Design review of a minibinder against a Paenibacillus DUF7674 domain-containing protein

Target, a DUF7674 domain-containing protein from Paenibacillus: MEKDILISQFLKLFPEFNDRYIEHVEFNQEFLGHVFFGDEVSTHVERLLQEQSDFEQIEKFFRFFEWMALHSDLYIVQVLSTTILYNLGGDIDVLHKVYQYMGHRTKKLSVEIEDLHTGKYFS

Starting binder, 64 residues: MDKERFEELGNYVVGALKAIYDILQLHKESEDPEKTAEMFAGAISDLVESIGAILEEMAELARQ

This is the structural model for those sequences.
């Protein structure tokens, strides 16, 4: 139920991920939000930042992340915090670039992840 | 057996296990390990489910 809400909203905004979603579900026989967002979405955002282009697309991703951050469902918020933000925080150059795109709630979660993340402070 | 596919799947399993290992290290070193465990339980669960699916495919490939 919560996973269905998350993926339905995401694919409505980013239909270019439909094929990757189909492959993910065919392979895993279910939607695994931490795996899908970790493997496909975090890496795509990092690539856009490295190419220094398509900033409107980056902004669109971070608007969606703020929707996740404000969601009442713990699973949706945790996919954002412990997978998406955790992965982006693994590289300090990436983290510095993305702070400007973060909404207020996303920033708060990012700080909490970095505070709890003793082995990854170098992000 | 498709040896190249088998090796590829094995490399993914290793990567997923390393991610779980890193989370477990975060838990050990955490100032609030109960909160850390609650926060990362979903990520671990999804990784475990993915590893299970990969290992089943690898076993099927090995029978071919």
């Amino acid at each position: 139920m919560e996973k269905d809400i998350l993926i339905s909203q995401f694919l409505k905004l980013f239909p270019e991920f439909n094929d990757r979603y189909i492959e993910h579900v065919e392979f895993n026989q279910e939607f695994l939000g931490h795996v899908f967002f970790g493997d496909e979405v975090s890496t795509h955002v990092e690539r856009l930042l490295q190419e220094q282009s398509d900033f409107e697309q980056i902004e669109k991703f971070f608007r969606f992340f703020e929707w996740m951050a404000l969601h009442s469902d713990l699973y949706i918020v945790q996919v954002l915090s412990t997978t998406i933000l955790y992965n982006l925080g693994g590289d300090i150059d990436v983290l510095h670039k993305v702070y400007q795109y973060m909404g207020h709630r996303t920033k708060k979660l990012s700080v909490e992840i970095e505070d709890l993340h003793t082995g990854k402070y170098f992000s | 057996m498709d040896k190249e596919r088998f090796e590829e799947l094995g490399n993914y399993v290793v990567g997923a296990l390393k991610a779980i290992y890193d989370i477990l290290q975060l838990h050990k070193e955490s100032e609030d390990p109960e909160k850390t465990a609650e926060m990362f339980a979903g990520a671990i669960s999804d990784l475990v489910e993915s590893i299970g699916a990969i290992l089943e495919e690898m076993a099927e490939l090995a029978r071919q």

The site is mostly helical. One stretch of the target supplies Phe27, Asn28, Gly33, His34, Val35 and Asp39, with Glu30 and Leu32 in a loop. Another supplies Tyr75, Gln78, Thr82 and Tyr86, and Lys3 and Leu116 also contribute. The binder faces them with two helices.

All structures and binding effects described here are computed predictions, not measurements. Each variant is made from and compared with the current lead, initially the starting binder. Edits always name binder residues.

Taken on its own, Phe40Arg appears to strongly disfavor predicted binding and is dropped. Binder Phe40, on the second helix, rests against target Thr82 and Tyr86, whereas the arginine variant has no reliable bound pose. Placing a charge in this largely nonpolar contact is probably costly.

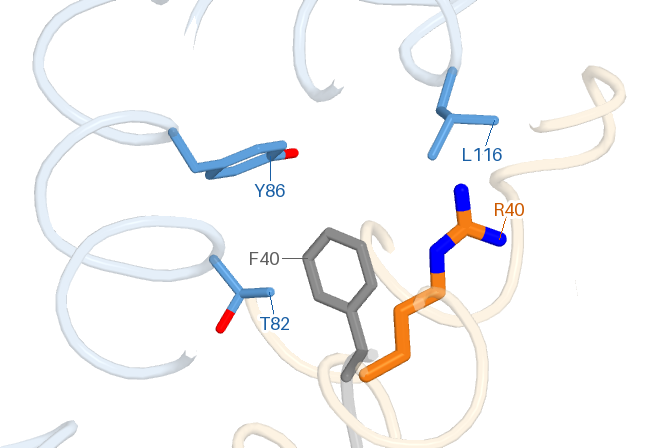
Phe40Arg is overlaid on the lead's pose, with the old side chain gray, the new one orange, and target Thr82, Tyr86 and Leu116 blue. Dashes in these pictures mark polar contacts in a single prediction; a bond that most other predictions lack is treated as absent in the text.

Ala43Leu is evaluated for its effect on binding, and the computed call is strongly unfavorable. Binder Ala43, on the second helix, lies against target His34 and makes a backbone hydrogen bond to it. With leucine the binder cannot be placed confidently, suggesting too little room for a larger side chain. Alanine stays.

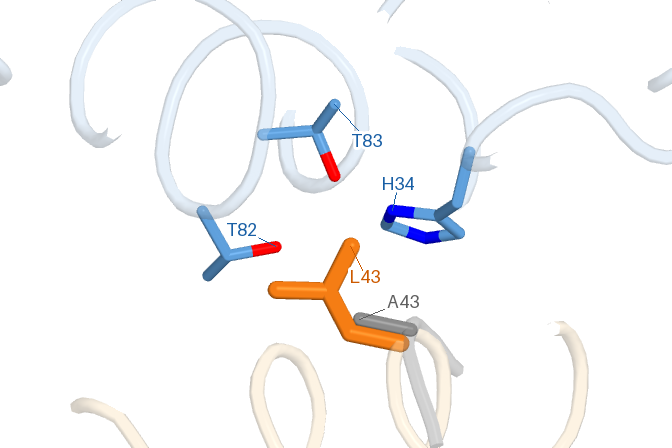
Ala43Leu is overlaid on the lead's pose beside target His34, Thr82 and Thr83.

The prediction flags Phe40Ile for a possible large affinity loss. No dependable complex remains to show the packing against target Thr82 and Tyr86. Hydrophobicity alone seems insufficient, perhaps because branched isoleucine cannot reproduce a flat ring's reach. The lead is unchanged.

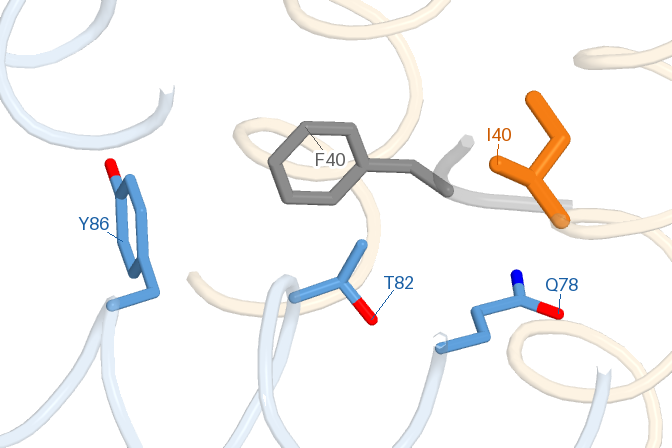
Phe40Ile is shown with target Gln78, Thr82 and Tyr86.

The Phe40Tyr variant probably binds much worse, as modelled, and is set aside. It keeps the ring that meets target Thr82 and Tyr86, yet its placement becomes uncertain. The added hydroxyl may be hard to accommodate there.

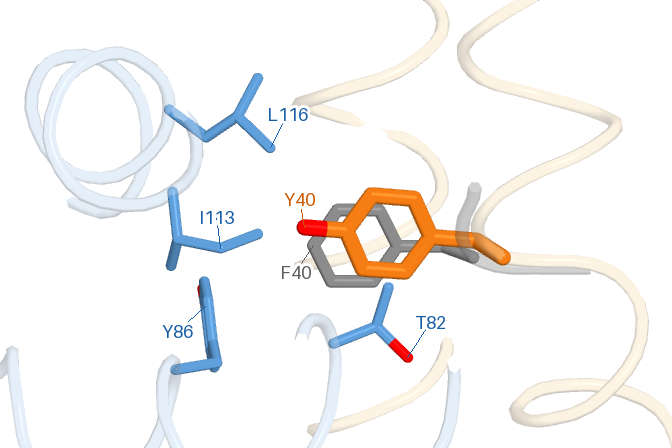
Phe40Tyr is shown with target Thr82, Tyr86, Ile113 and Leu116.

For Gly42Leu, the predicted outcome is a large loss of affinity. Binder Gly42, on the second helix, only grazes target His34, but leucine leaves no credible docking. Having no side chain may be what lets the helix approach closely, and glycine is retained.

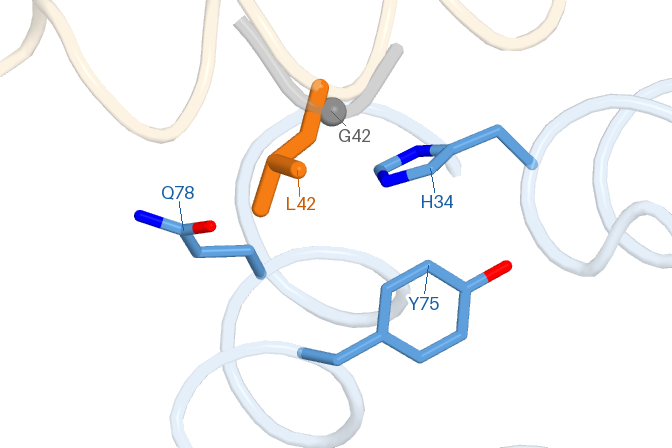
Gly42Leu is overlaid on the lead's pose near target His34, Tyr75 and Gln78.

Asp46Phe is expected to make a far poorer binder than the current lead and is rejected. From the second helix, binder Asp46 hydrogen-bonds to target Tyr75 and the backbone of Gly33 and His34, forms a salt bridge with Lys3, and touches Leu32 and His34. Phenylalanine can supply none of those polar bonds, which plausibly explains why no trustworthy pose emerges.

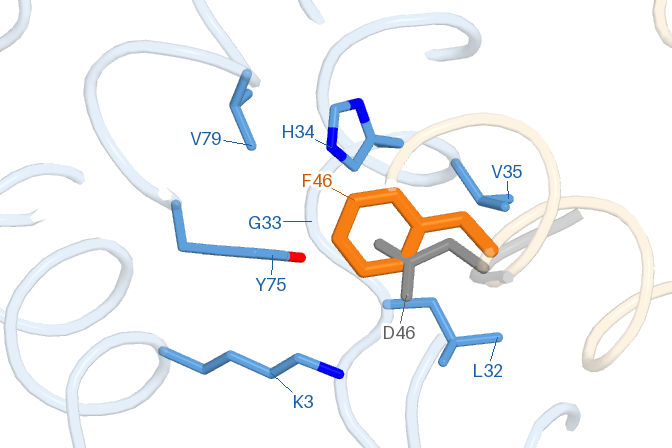
Asp46Phe is overlaid on the lead's pose among target Lys3, Leu32, Gly33, His34 and Tyr75.

By itself, Glu38Tyr appears to disfavor binding in the model and is not kept. This second-helix position retains its backbone hydrogen bond to target Gln78, and the ring adds contact with target Leu74. The contacts do not explain the decline.

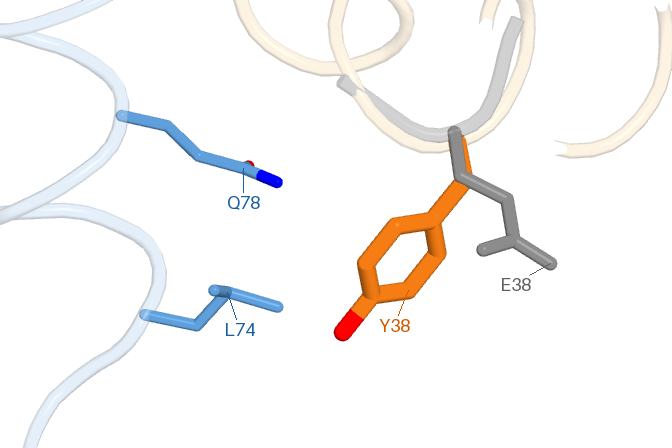
Glu38Tyr is shown with target Leu74 and Gln78.

On evaluation, the predicted binding effect of Phe40Leu is strongly unfavorable. Where phenylalanine sits against target Thr82 and Tyr86, leucine yields no convincing complex. Together with the other replacements, this suggests a need for phenylalanine's particular shape and nonpolar edge, and it remains in the lead.

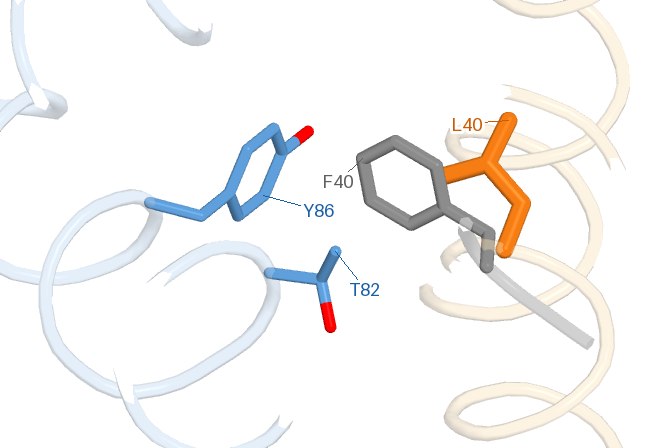
Phe40Leu is overlaid on the lead's pose beside target Thr82 and Tyr86.

Glu49Lys is flagged for a possible gain in predicted affinity and becomes the current lead. On the second helix, binder Glu49 sits near the like-charged target Glu30. Lysine lies against Glu30, forms a salt bridge with it and keeps the contact with target Leu32. Turning repulsion into attraction apparently outweighs both the proximity of target Lys3 and a lost hydrogen bond between binder Ser50 and target Asn28.

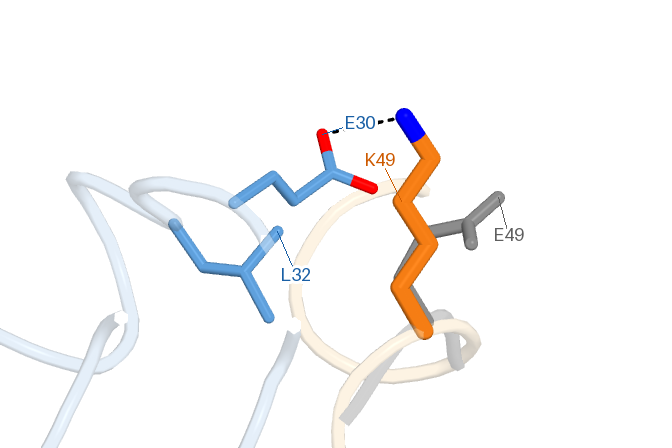
Glu49Lys is shown with target Glu30 and Leu32.

The Ser30Glu variant is predicted to bind about equally well and is not adopted. Binder Ser30, in the loop, brushes target Tyr121, while glutamate finds no lasting partner. Binder Phe40 regains contact with target Tyr86, with no evident net benefit.

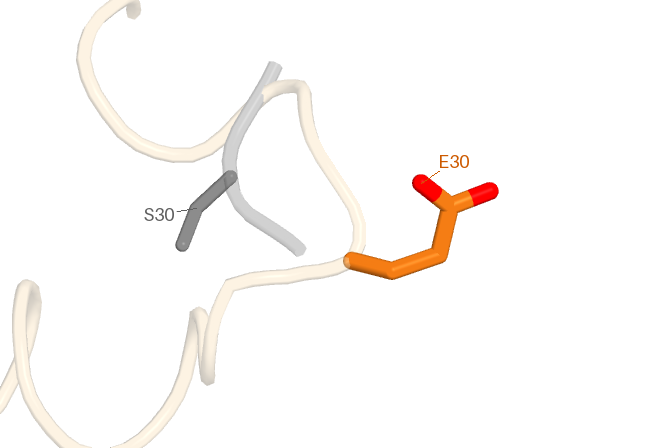
Ser30Glu is shown with the lead overlaid on the variant's pose and no target residue close enough to draw.

For Leu9Tyr, the predicted outcome is essentially no change in affinity. In this background either side chain, on the first helix, only skims target Phe27, so the ring seems to add no useful packing. Leucine stays.

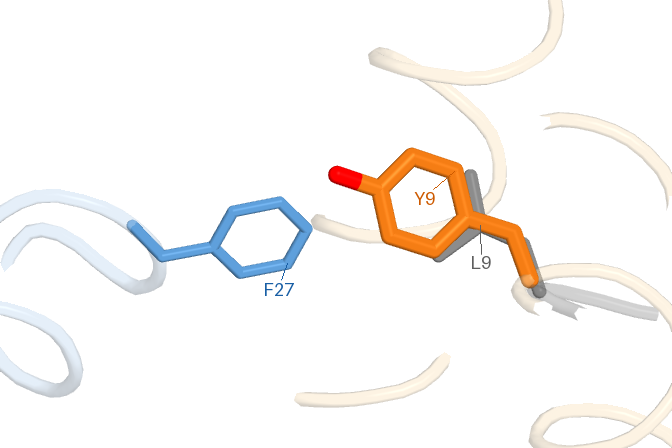
Leu9Tyr is shown with target Phe27.

Ser30Phe + Phe40Tyr is modelled as a likely poorer binder than the current lead, and neither edit is kept. Binder Phe30 and Met39 gain contact with target Leu116, and Tyr40 meets target Thr82 and Leu116 as phenylalanine does. These contacts do not account for the loss. The earlier Phe40Tyr result casts suspicion on tyrosine, but this pair does not separate the edits.

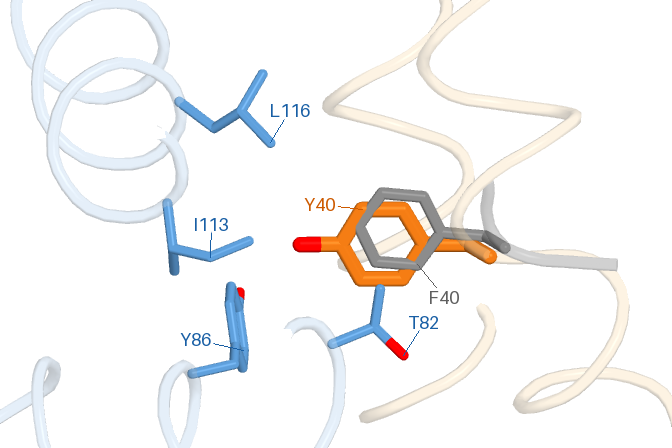
The Phe40Tyr edit of the pair is shown with target Thr82, Tyr86, Ile113 and Leu116.

Taken alone, Ile54Ala appears to favor predicted binding and joins Glu49Lys in the current lead. The smaller second-helix residue still contacts target Phe27. Elsewhere, binder Phe40 recovers its packing with target Tyr86, and binder Ser50 its hydrogen bond to target Asn28. Less bulk may let the whole helix settle better.

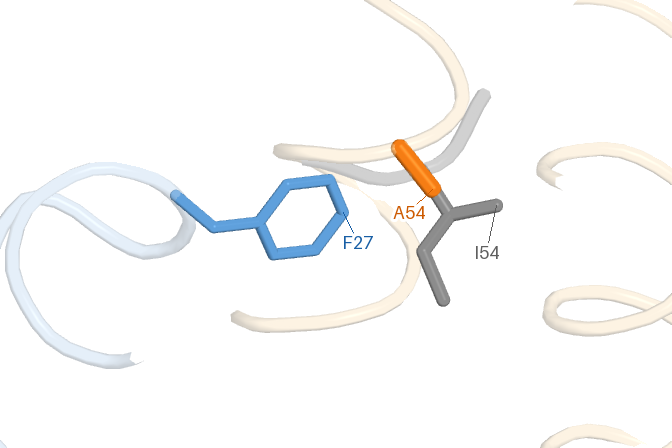
Ile54Ala is shown with target Phe27.

Gly42Ser + Asp46Phe is assessed for binding, and the computed call is strongly unfavorable. The pair adds a side chain near target His34 and removes the carboxylate that bonds to target Gly33, His34 and Tyr75, leaving no reliable pose. Asp46Phe could suffice, given its earlier result, so serine's effect is unknown. Both are dropped.

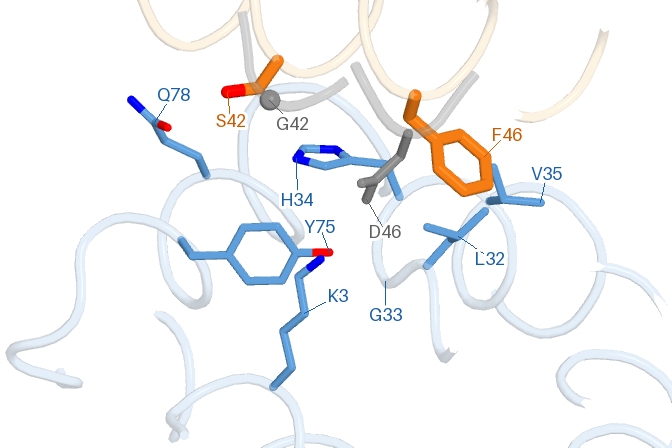
Gly42Ser + Asp46Phe is overlaid on the lead's pose near target Lys3, Gly33, His34, Tyr75 and Gln78.

Asp46Tyr draws a flag for a possible large loss of computed affinity and is discarded. Again the binder has no dependable placement. A hydroxyl on a bulky ring seems unable to replace a compact carboxylate that accepts hydrogen bonds from both the target backbone and Tyr75.

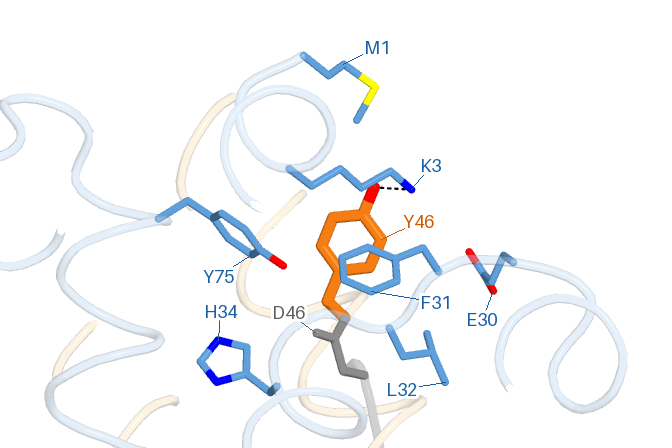
Asp46Tyr is shown with target Lys3, Glu30, Leu32, His34 and Tyr75.

The Ala16His + Leu47Met variant probably binds better, according to the prediction, and both edits enter the current lead. On the first helix, binder Ala16 has no stable contact, whereas histidine reaches target Asp39 with a hydrogen bond. On the second, methionine only grazes target Val35, as leucine does. Binder Asp46 loses its salt bridge with target Lys3. The new hydrogen bond is a plausible contributor, but neither edit is tested alone.

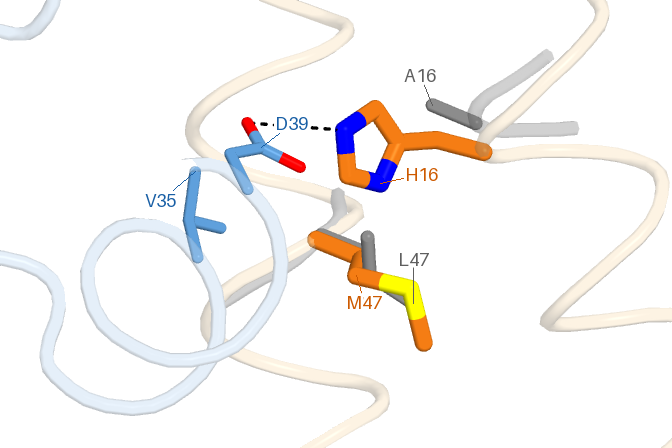
Ala16His + Leu47Met is shown with target Val35 and Asp39.

With Ser50Trp, the binder is expected to be weaker than the current lead, so serine stays. This second-helix position keeps contact with target Val35 but trades its hydrogen bond to Asn28 for packing against Phe27. Binder Tyr12 loses both its contact with target Phe27 and its hydrogen bond to Asp39, suggesting that the large ring displaces it. Renewed contacts from binder Asp46 to target Lys3 and binder Lys49 to target Glu30 apparently do not compensate.

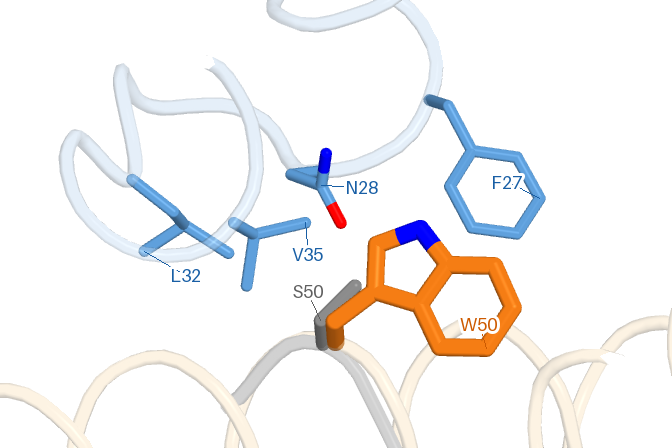
Ser50Trp is shown with target Phe27, Asn28, Leu32 and Val35.

For Met39Gln, the prediction is little or no change in affinity, and the lead stands. Binder Met39, on the second helix, lies against target Thr82 and Leu116, while glutamine touches these and Gln78 only lightly. That packing therefore seems dispensable.

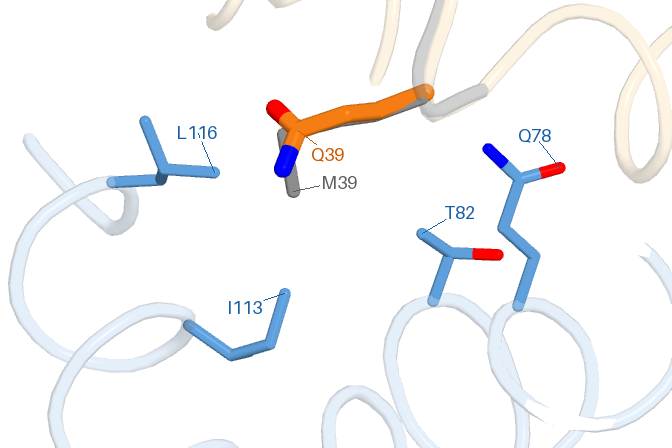
Met39Gln is shown with target Gln78, Thr82, Ile113 and Leu116.

The best design overall carries Ala16His + Leu47Met + Glu49Lys + Ile54Ala. It ranks far above the start in predicted binding, and its interface is modelled with confidence.

Final binder: MDKERFEELGNYVVGHLKAIYDILQLHKESEDPEKTAEMFAGAISDMVKSIGAALEEMAELARQ

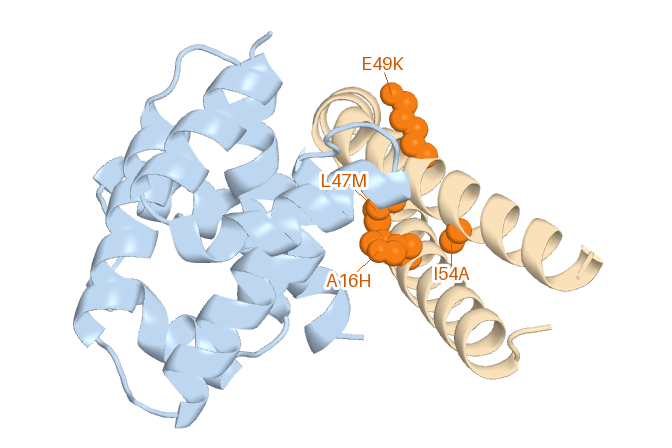
The final complex is shown with the target pale blue, the binder pale orange and the side chains that differ from the start as orange spheres.

The predictions favor a binder centred on its second helix. Phe40 supplies a plain aromatic ring against target Thr82, Tyr86 and Leu116. Gly42 and Ala43 stay small beside target His34, and Asp46 offers a carboxylate to target Tyr75 and the Gly33 and His34 backbone. Further along, they favor a positive Lys49 opposite target Glu30, a small polar Ser50 at target Asn28, and a compact Ala54 against target Phe27. On the first helix, Tyr12 and His16 hydrogen-bond to target Asp39, though His16 is supported only together with Met47.

Binder positions 9, 30 and 39 tolerate the single edits tried, without predicted gain. The predictions argue against replacing Phe40, putting bulk at 42, 43 or 50, placing an aromatic ring at 38 or 46, or leaving a negative charge facing target Glu30.